The binder covers a mostly helical surface of a PIN domain-containing protein from a Candidatus Woesearchaeota archaeon. Glutamates line one part of this surface, while lysines and aromatic side chains share the rest. The binder is an antibody Fv. Nothing here is measured: every structure and every effect on binding is a computed prediction.

Target sequence: MNYFFDTYALIELIEGNEQYKKYFSETVITLRDNLAEMYYFLLKTYGEKKALFYCEKFSRIVVDFPLSAISKAMLFRYANKKKKLSYIDSFGYTYALEHDLAFVTGDRAFKGMKNVEIVR

Starting binder: VH: EVQLVESGGGLVQPGGSLRLSCAASGYTSLDAPTNWVRQAPGKGLEWVGMILPGVRYTRYNQKFKDRFTISVDKSKNTLYLQMNSLRAEDTAVYYCARRAGSGDDAVFGYWGQGTLVTVSS VL: DIQMTQSPSSLSASVGDRVTITCRASKTIFDFLAWYQQKPGKAPKLLIYSASKLHSGVPSRFSGSGSGTDFTLTISSLQPEDFATYYCQQHFLIPETFGQGTKVEIK

Structure prediction before any mutation:
Amino acid sequence: MNYFFDTYALIELIEGNEQYKKYFSETVITLRDNLAEMYYFLLKTYGEKKALFYCEKFSRIVVDFPLSAISKAMLFRYANKKKKLSYIDSFGYTYALEHDLAFVTGDRAFKGMKNVEIVR
Amino acid sequence: EVQLVESGGGLVQPGGSLRLSCAASGYTSLDAPTNWVRQAPGKGLEWVGMILPGVRYTRYNQKFKDRFTISVDKSKNTLYLQMNSLRAEDTAVYYCARRAGSGDDAVFGYWGQGTLVTVSS
Amino acid sequence: DIQMTQSPSSLSASVGDRVTITCRASKTIFDFLAWYQQKPGKAPKLLIYSASKLHSGVPSRFSGSGSGTDFTLTISSLQPEDFATYYCQQHFLIPETFGQGTKVEIK
């Protein structure tokens, strides 16, 4: 099973959340923007050393978000504007859906959506 | 110049509750990550949890499993540790601690003097 | 959780002695290790971070080395104010954990 980790999921994995243990043997990908968001959070919370360490480790699982995918992501965000989804989550989710990946998140705004695993 | 002062410690019965305070003074910001660390009498140091006060992000040592909650009152420049369902093994000096600057940011360069919590019948 | 084991648990030494304290992690922590000094009735004081980097204001007789799982704190020439308990701390994975401490006593 292939998984897409949003920023929340990356951080929970880093912090050793036991509920993420099942993903250790699985294929996980993310977007560059998720990695940037993770870096900023780690920088503020745990400092530059840890931010650099995990940015380097996770650079290998970053995939490109093609320009051709922008319209589908933004239409999704617009159709769900009441949920106040970020641009980054909209990119991540629609990428995951397009590639038949499970979108792993802690954001309950995605509850009930296709291909979503909410893990807190 | 940075000063952290813990308060609110005392004697409490098992099963009771207590709220500790960590007040920051001098030239300091509540935006920095702040940690609670405890030390049982004659024992070593144990990390309790942390808060990033700007967004109220918290993480806890799972050992304390929902009994302890860290919060902030930004208007008072004060952090709190709410301790519930206290047990005899929770008897300790409780410190708040902050990182000293950039570099290795998970390390604690600033410590308060601690406040003693005694859980006893 | 990552267990941190210090050795020895205590030692006796004289002023001027070279003192070496070791710390072992149960899993690699790379160089995410700090050393603290604590005197009775006082809060811990940061000495070393990133395994080997001296915190501001700490005397140069203190040094740290190691990476991975094995770490060493060295005091090159023990001074009267160095009689204290020393703790290592890993901050690679939460919960952050401390060694059990090494008490350095006057001989």
């Amino acid at each position: 099973m292939n998984y897409f980790f949003d920023t929340y999921a990356l951080i929970e994995l880093i912090e050793g959340n036991e509920q993420y243990k099942k993903y250790f043997s699985e294929t996980v990908i993310t977007l560059r923007d998720n990695l940037a968001e993770m870096y900023y959070f780690l920088l503020k919370t745990y400092g530059e050393k840890k931010a650099l360490f995990y940015c380097e480790k996770f650079s290998r699982i970053v995939v490109d978000f093609p320009l051709s995918a922008i319209s589908k992501a933004m239409l999704f965000r617009y159709a769900n504007k009441k949920k106040k989804l970020s641009y980054i989550d909209s990119f991540g989710y629609t990428y995951a859906l397009e590639h038949d990946l499970a979108f792993v998140t802690g954001d309950r705004a995605f509850k009930g959506m296709k291909n979503v695993e909410i893990v807190r | 110049e940075v000063q952290l002062v813990e308060s609110g410690g005392g004697l409490v019965q098992p099963g009771g509750s207590l709220r500790l305070s960590c007040a920051a003074s001098g030239y300091t910001s509540l935006d920095a990550p702040t940690n609670w660390v405890r030390q049982a009498p004659g024992k070593g140091l144990e990390w309790v949890g942390m808060i990033l006060p700007g967004v109220r992000y918290t993480r806890y040592n799972q050992k304390f499993k929902d009994r302890f909650t860290i919060s902030v009152d930004k208007s008072k420049n004060t952090l709190y540790l709410q301790m519930n369902s206290l047990r005899a093994e929770d008897t300790a000096v409780y410190y708040c601690a902050r990182r000293a600057g950039s570099g290795d940011d998970a390390v604690f360069g600033y410590w308060g003097q601690g406040t003693l919590v005694t859980v006893s019948s | 959780d990552i267990q941190m084991t210090q050795s020895p648990s205590s030692l006796s030494a004289s002023v001027g002695d070279r003192v070496t304290i070791t710390c072992r992690a149960s899993k690699t922590i790379f160089d995410f290790l700090a050393w603290y000094q604590q005197k009775p009735g006082k809060a811990p004081k940061l000495l070393i971070y990133s395994a080997s980097k001296l915190h501001s204001g700490v005397p140069s007789r203190f040094s740290g080395s190691g990476s991975g799982t094995d770490f060493t704190l060295t005091i090159s020439s023990l001074q009267p104010e160095d009689f204290a308990t020393y703790y290592c701390q890993q901050h690679f994975l939460i919960p952050e954990t401390f060694g059990q401490g090494t008490k350095v006593e006057i001989k």

Numbering runs sequentially along each chain, not by an antibody scheme. Binder residues are marked VH or VL, and unmarked residues belong to the target. The starting design is the first running best.

## Step 1

Is the binder predicted to bind better with VH L52V + VH R59K + VL D31I + VL F32Y? No, far worse, and the start remains the running best.

The variant cannot be placed reliably, so only the old contacts offer clues. VH L52 rests against K44 and T45, and VH R59 forms salt bridges with E12 and E15. VL D31 pairs with K49, and VL F32 lies across K49, K50 and F53. Isoleucine cannot supply the charge that suits K49, and lysine lacks arginine's broad bonding group, but no single substitution can be blamed.

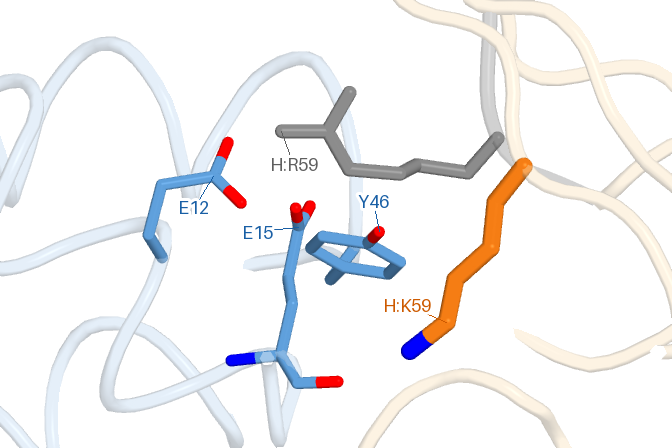
VH R59K overlaid on the earlier pose near E12, E15 and Y46, with the old side chain gray, the new one orange and target residues blue. Only one of the repeated predictions is pictured each time, with dashes for its possible hydrogen bonds; the text goes by what most predictions agree on, which may be fewer bonds.

## Step 2

Any predicted binding penalty from VH R59K + VH D104T + VL F30E + VL F92D? Yes, a large one, so the set is dropped.

Again no dependable pose emerges. VH D104 only grazes K49, but VL F30 and VL F92, in CDR-L1 and CDR-L3, both cover F53, with the latter also reaching Y54. Turning both rings into acids may leave F53 poorly covered, while the VH R59 salt bridges are also put at risk.

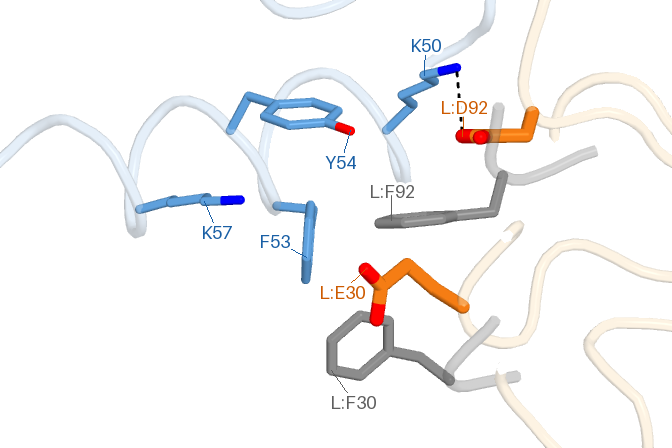
VL F92D and VL F30E beside K50, F53, Y54 and K57.

## Step 3

Does VH P33R + VL F32Y + VL S50I + VL F92L improve the modelled fit? No, predicted binding worsens sharply, and the start stays.

The new contacts are too uncertain to read. Arginine may be too bulky where VH P33 meets T45, and isoleucine cannot make the hydrogen bond from VL S50 to K49. The other substitutions alter rings that sit against F53.

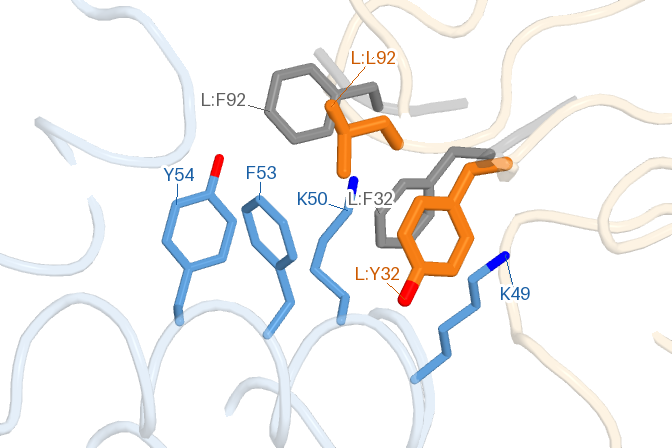
VL F32Y and VL F92L overlaid on the earlier pose near K49, K50, F53 and Y54.

## Step 4

Should the binder hold the target better with VH A106D + VL I94L? Yes, far better in the prediction, and this becomes the running best.

In CDR-H3, VH A106 hardly reaches Y46, whereas the aspartate settles against it. Leucine at VL 94 keeps isoleucine's contact with E15 and adds a hydrogen bond between their backbones, perhaps because moving the side-chain branch lets the loop sit closer.

Elsewhere, VH R99 bonds to the K44 backbone and VH D105 gains a salt bridge with K49. These gains seem to outweigh VH M50 leaving T45 and VL K27 approaching the like-charged K21. The credit belongs to the pair.

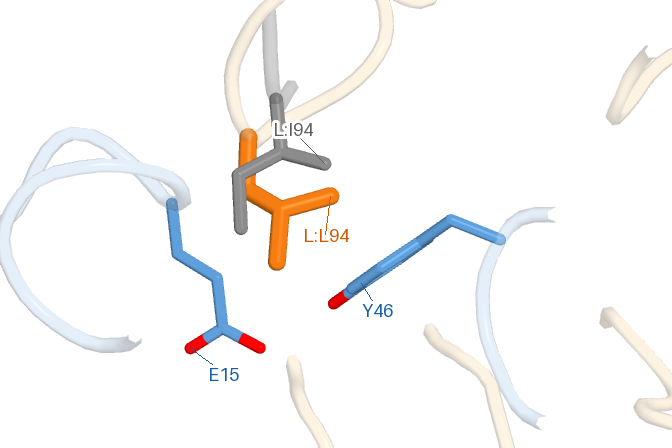
VL I94L beside E15 and Y46.

## Step 5

Is a binding penalty expected from VH R99Y + VL F32E + VL L93S + VL L94H? Yes, a heavy one, and the step 4 design stays.

The model finds no convincing arrangement. The set removes the arginine that bonds to the K44 backbone, the ring spanning K49, K50 and F53, and the leucine against E15. Glutamate at VL 32 might attract the lysines, but offers little nonpolar surface. VL L93 has only a marginal contact to lose.

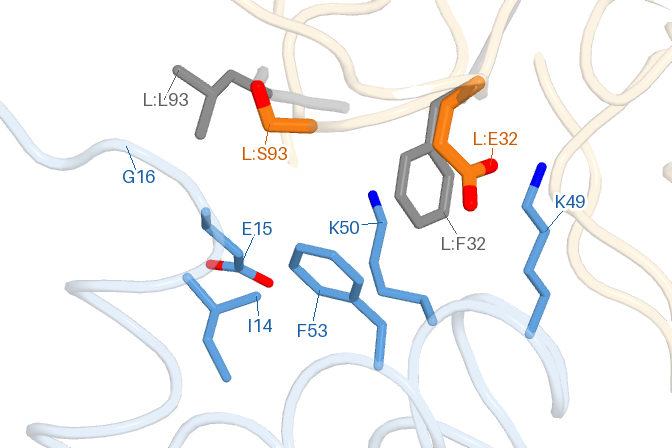
VL F32E and VL L93S overlaid on the earlier pose near I14, E15, G16, K49, K50 and F53.

## Step 6

Does VH D104E + VL D31E improve predicted complementarity? No, computed binding falls steeply, and neither is kept.

Each acid grows by one carbon. VH 104 loses its backbone hydrogen bond with K49 and merely brushes G47. VL 31 keeps its salt bridge to K49 but loses its backbone bond. VH D105 also loses its salt bridge with K49, and VH L52 slips off K44. New bonds from VH D106 to Y46 and K50 apparently do not compensate. Keeping the charge does not guarantee keeping the geometry.

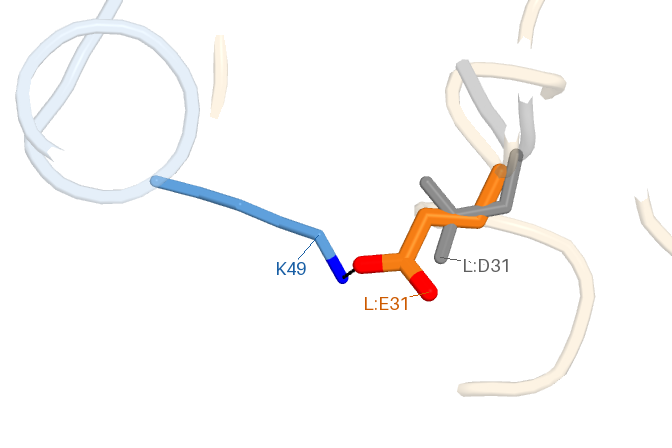
VL D31E beside K49.

## Step 7

Does the model favor binding with VH R99F + VL F30V + VL H91D + VL F92G? No, it is far worse, and the running best is unchanged.

No trustworthy pose results. Phenylalanine cannot reproduce the VH R99 side chain's hydrogen bonding, and valine and glycine strip cover from F53 and Y54. VL H91 and VL F92 bond to K50 through their backbones, which a more flexible loop might hold less well.

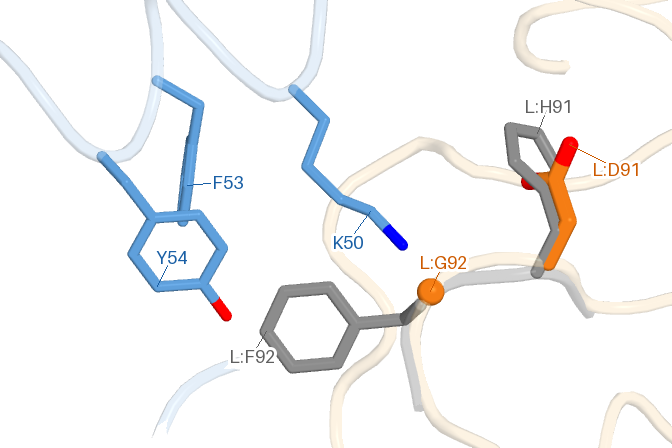
VL F92G and VL H91D overlaid on the earlier pose near K50, F53 and Y54.

## Step 8

Any modelled binding penalty from VH L52H + VH V55E + VL F92D + VL L93E? None; it's a predicted bonus, and all four join the running best.

In CDR-H2, histidine at VH 52 keeps leucine's contact with T45 and hydrogen-bonds to the K44 backbone. VH V55 has no lasting contact, but glutamate there forms a salt bridge with K44.

Aspartate at VL 92 retains the backbone bond to K50 and trades ring packing for a hydrogen bond to Y54. VL E93 lies against E15 and G16, which leucine only skims. VL F32 now reaches Y54, and VL K27 moves away from K21. VL F92D also appears in step 2, so its company seems to matter: here VL F30 still covers F53 and VH R59 is intact.

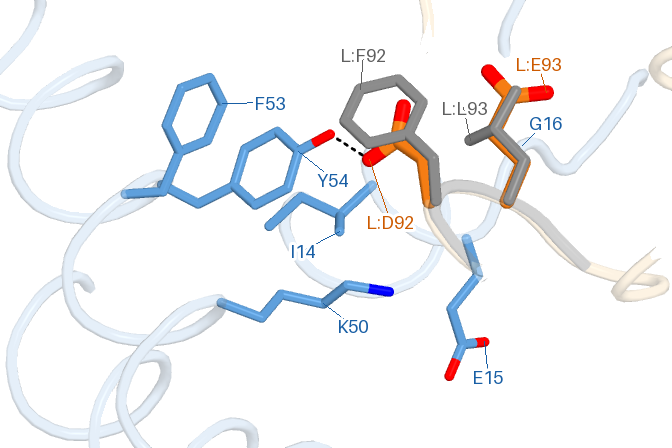
VL F92D and VL L93E beside I14, E15, G16, K50, F53 and Y54.

## Step 9

Does VH P33N + VH E55L + VL D92A + VL L94Q improve the computed interface? No, predicted binding is much weaker, and the step 8 design stays.

Leucine at VH 55 touches F41 and K44 but gives up the salt bridge. Alanine at VL 92 loses the bonds to K50 and Y54, and asparagine at VH 33 loosens the contact with T45. Glutamine at VL 94 bonds to Y46 and leaves E15, as do VH R59 and VL E93 by losing their salt bridge and packing there, respectively. The damage appears spread across the site.

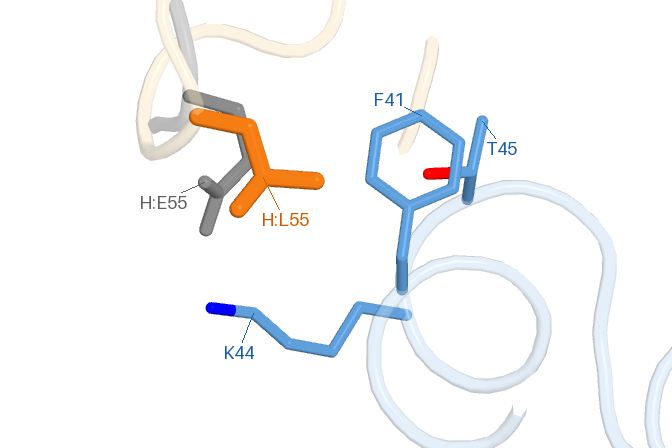
VH E55L beside F41, K44 and T45.

## Step 10

Is binding predicted to be better with VH P33A + VH D106T + VL F32Y + VL D92N? No, far worse, so none is carried forward.

The pose is unresolved. The old side chains meet T45, Y46 and the patch around F53 and Y54. Removing acids from a binder facing so many lysines may hurt, as may a new hydroxyl on the closely surrounded VL 32 ring, but these remain guesses.

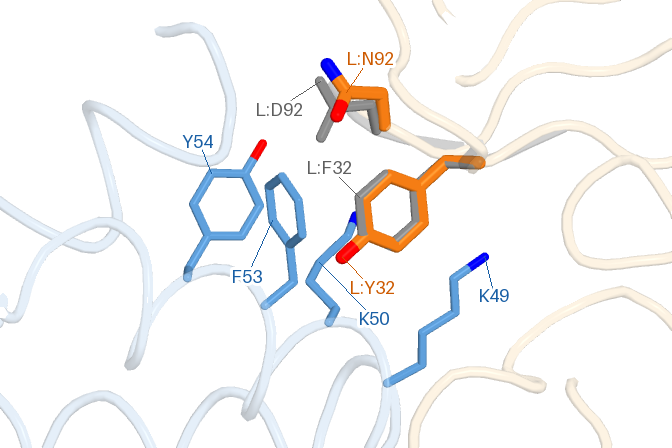
VL F32Y and VL D92N overlaid on the earlier pose near K49, K50, F53 and Y54.

## Step 11

Does VH Y57T + VL S50L carry a predicted binding penalty? Yes, a clear one, and the running best holds.

VH Y57 hydrogen-bonds to E15 while resting on F41 and T45. The shorter threonine keeps only F41. Leucine at VL 50 replaces a hydrogen bond to K49 with simple contact, and the backbone bonds from VH D104 and VL D31 to K49 disappear too. Lost reach and lost polar contacts probably both contribute.

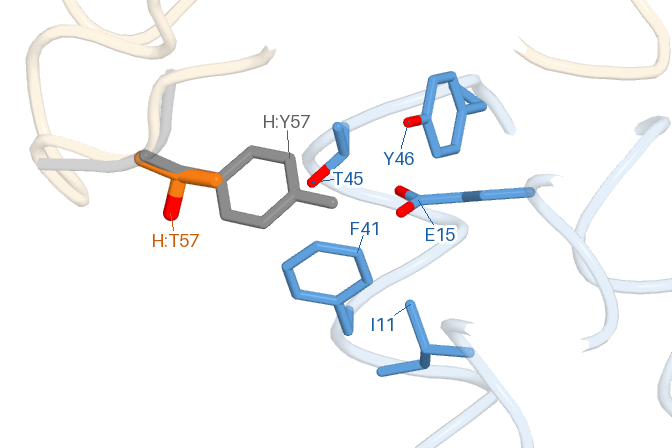
VH Y57T beside I11, E15, F41, T45 and Y46.

## Step 12

Does VH P33L + VL F30Y + VL F32M + VL L94M improve the predicted fit? No, modelled binding drops greatly, and the set is discarded.

Tyrosine at VL 30 stays on F53 and adds a hydrogen bond to K57. However, methionine at VL 32 loses K49 and Y54, and leucine at VH 33 scarcely meets T45. Methionine at VL 94 keeps the backbone bond with E15 but shifts its packing to Y46. A useful contact may be hidden among these losses.

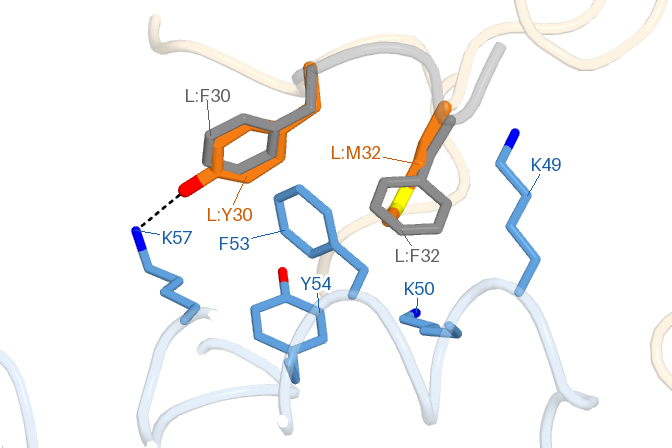
VL F32M and VL F30Y beside K49, K50, F53, Y54 and K57.

## Step 13

Is the binder expected to bind better with VH H52W + VH R59M + VH D104N + VL F32Y? No, far worse, and the step 8 design remains.

The complex cannot be modelled with certainty. Methionine cannot form salt bridges with E12 and E15, and tryptophan may crowd K44 and T45. VH D104 bonds to K49 through its backbone, so asparagine's effect is unclear. VL F32Y again accompanies a lost pose, though never on its own.

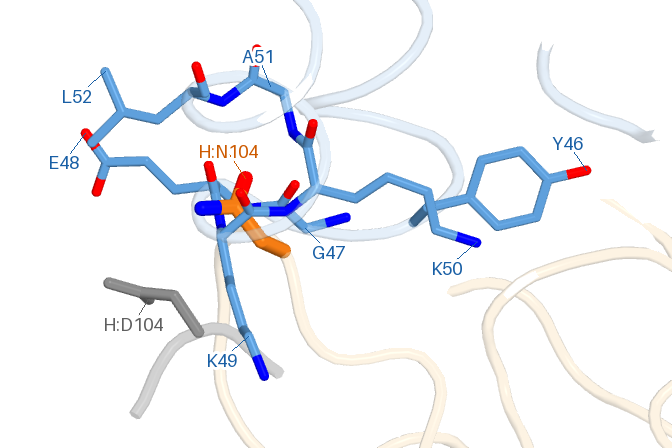
VH D104N overlaid on the earlier pose near the target stretch from Y46 to L52.

## Step 14

Any computed binding penalty from VH Y57H + VH R59F + VH D104S + VL S50R? Yes, a large one, leaving the running best in place.

There is no reliable pose to inspect. The first two substitutions replace the CDR-H2 side chains that bond to E15, and arginine at VL 50 puts positive charge where serine bonds to K49. Either could be costly, and the effect of VH D104S cannot be separated from them.

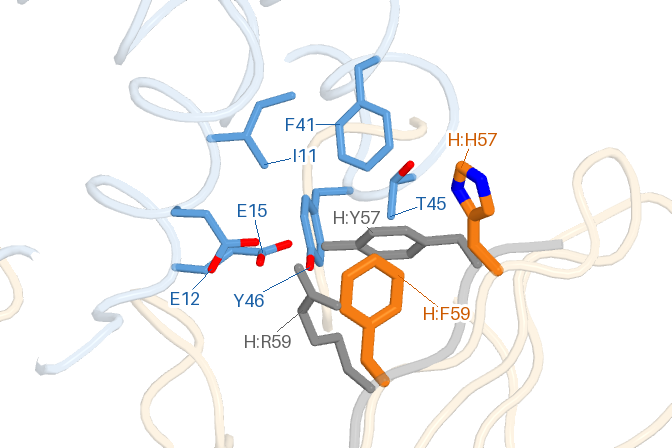
VH Y57H and VH R59F overlaid on the earlier pose near E12, E15, F41, T45 and Y46.

## Step 15

Does VH D106I + VL L94M improve modelled complementarity? No, predicted binding worsens greatly, and neither is kept.

Unlike aspartate, isoleucine at VH 106 makes no sustained contact with the target. Methionine at VL 94 again moves its packing from E15 to Y46 while keeping the backbone bond, and VL F32 loses Y54. These modest shifts do not fully explain so large a drop, though both positions are those changed in step 4.

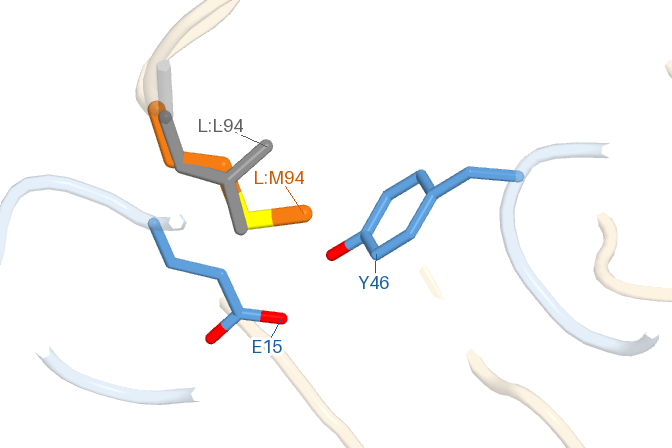
VL L94M beside E15 and Y46.

## Step 16

Is binding predicted to be better with VH P33T + VH G101A + VH D104S + VL F30Y? Yes, better, and this becomes the running best.

Threonine at VH 33 replaces proline's packing with a hydrogen bond to the T45 backbone. VL Y30 again keeps F53 and bonds to K57, this time with VL F32 and VL L94 in place. VH 101 has no persistent contact before or after, and serine at VH 104 gives up the backbone bond with K49, only brushing Y46 and G47.

Nearby, VH S102 bonds to the K44 backbone, VH M50 meets Y46 and VH Y57 closes on E15. The gains seem to outweigh the losses, which include VH D106 leaving Y46 and the VL D31 backbone bond to K49. No substitution is isolated.

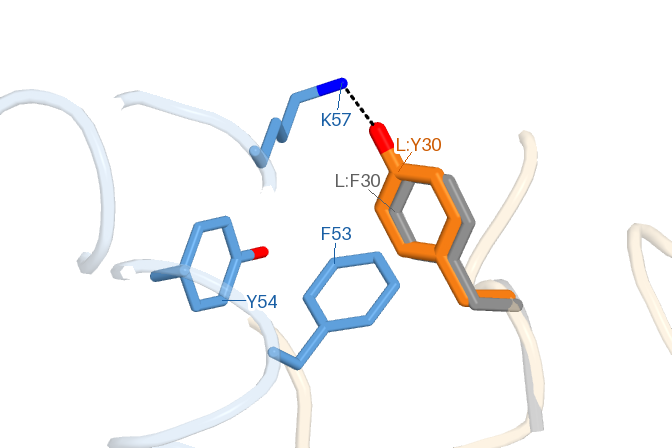
VL F30Y beside F53, Y54 and K57.

## What the predictions favor

The overall best is the step 16 design, which combines steps 4, 8 and 16 and is predicted, with a confident interface, to bind far better than the start.

Final binder: VH: EVQLVESGGGLVQPGGSLRLSCAASGYTSLDATTNWVRQAPGKGLEWVGMIHPGERYTRYNQKFKDRFTISVDKSKNTLYLQMNSLRAEDTAVYYCARRAASGSDDVFGYWGQGTLVTVSS VL: DIQMTQSPSSLSASVGDRVTITCRASKTIYDFLAWYQQKPGKAPKLLIYSASKLHSGVPSRFSGSGSGTDFTLTISSLQPEDFATYYCQQHDELPETFGQGTKVEIK

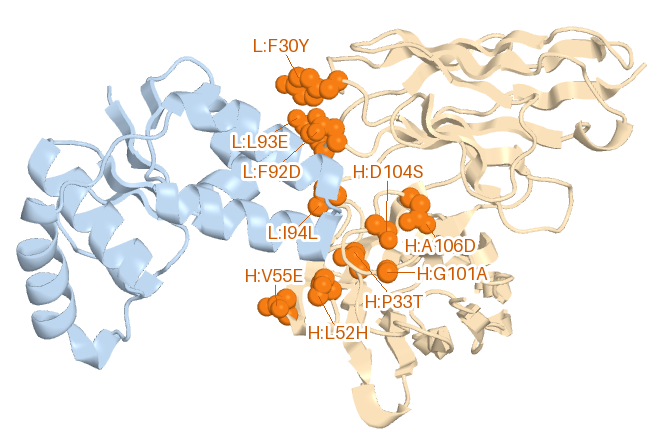
The final complex, with the target pale blue, the binder pale orange and side chains that differ from the start as orange spheres.

At E12 and E15, the predictions favor arginine at VH 59, a long hydrogen-bonding tyrosine at VH 57 and leucine at VL 94. Around K44, T45 and Y46, they favor polar side chains that reach the target backbone: threonine at VH 33, histidine at VH 52, arginine at VH 99 and serine at VH 102. Acids at VH 55 and VL 31 answer K44 and K49, with VH D105 bonding to the backbone of E48 and K49. Aspartate at VH 106 belongs to every improved design, though its final role is unclear.

Around F53, the favored arrangement is phenylalanine at VL 32, tyrosine at VL 30 reaching K57, and aspartate at VL 92 bonding to Y54.

Designs fare poorly when they replace VH R59, VH R99 or VL F32, remove the rings at VL 30 and VL 92 together, lengthen the acids at VH 104 and VL 31 together, or put bulky side chains at VH 33. Because substitutions always come in groups, these are patterns to be wary of rather than proven effects of single residues.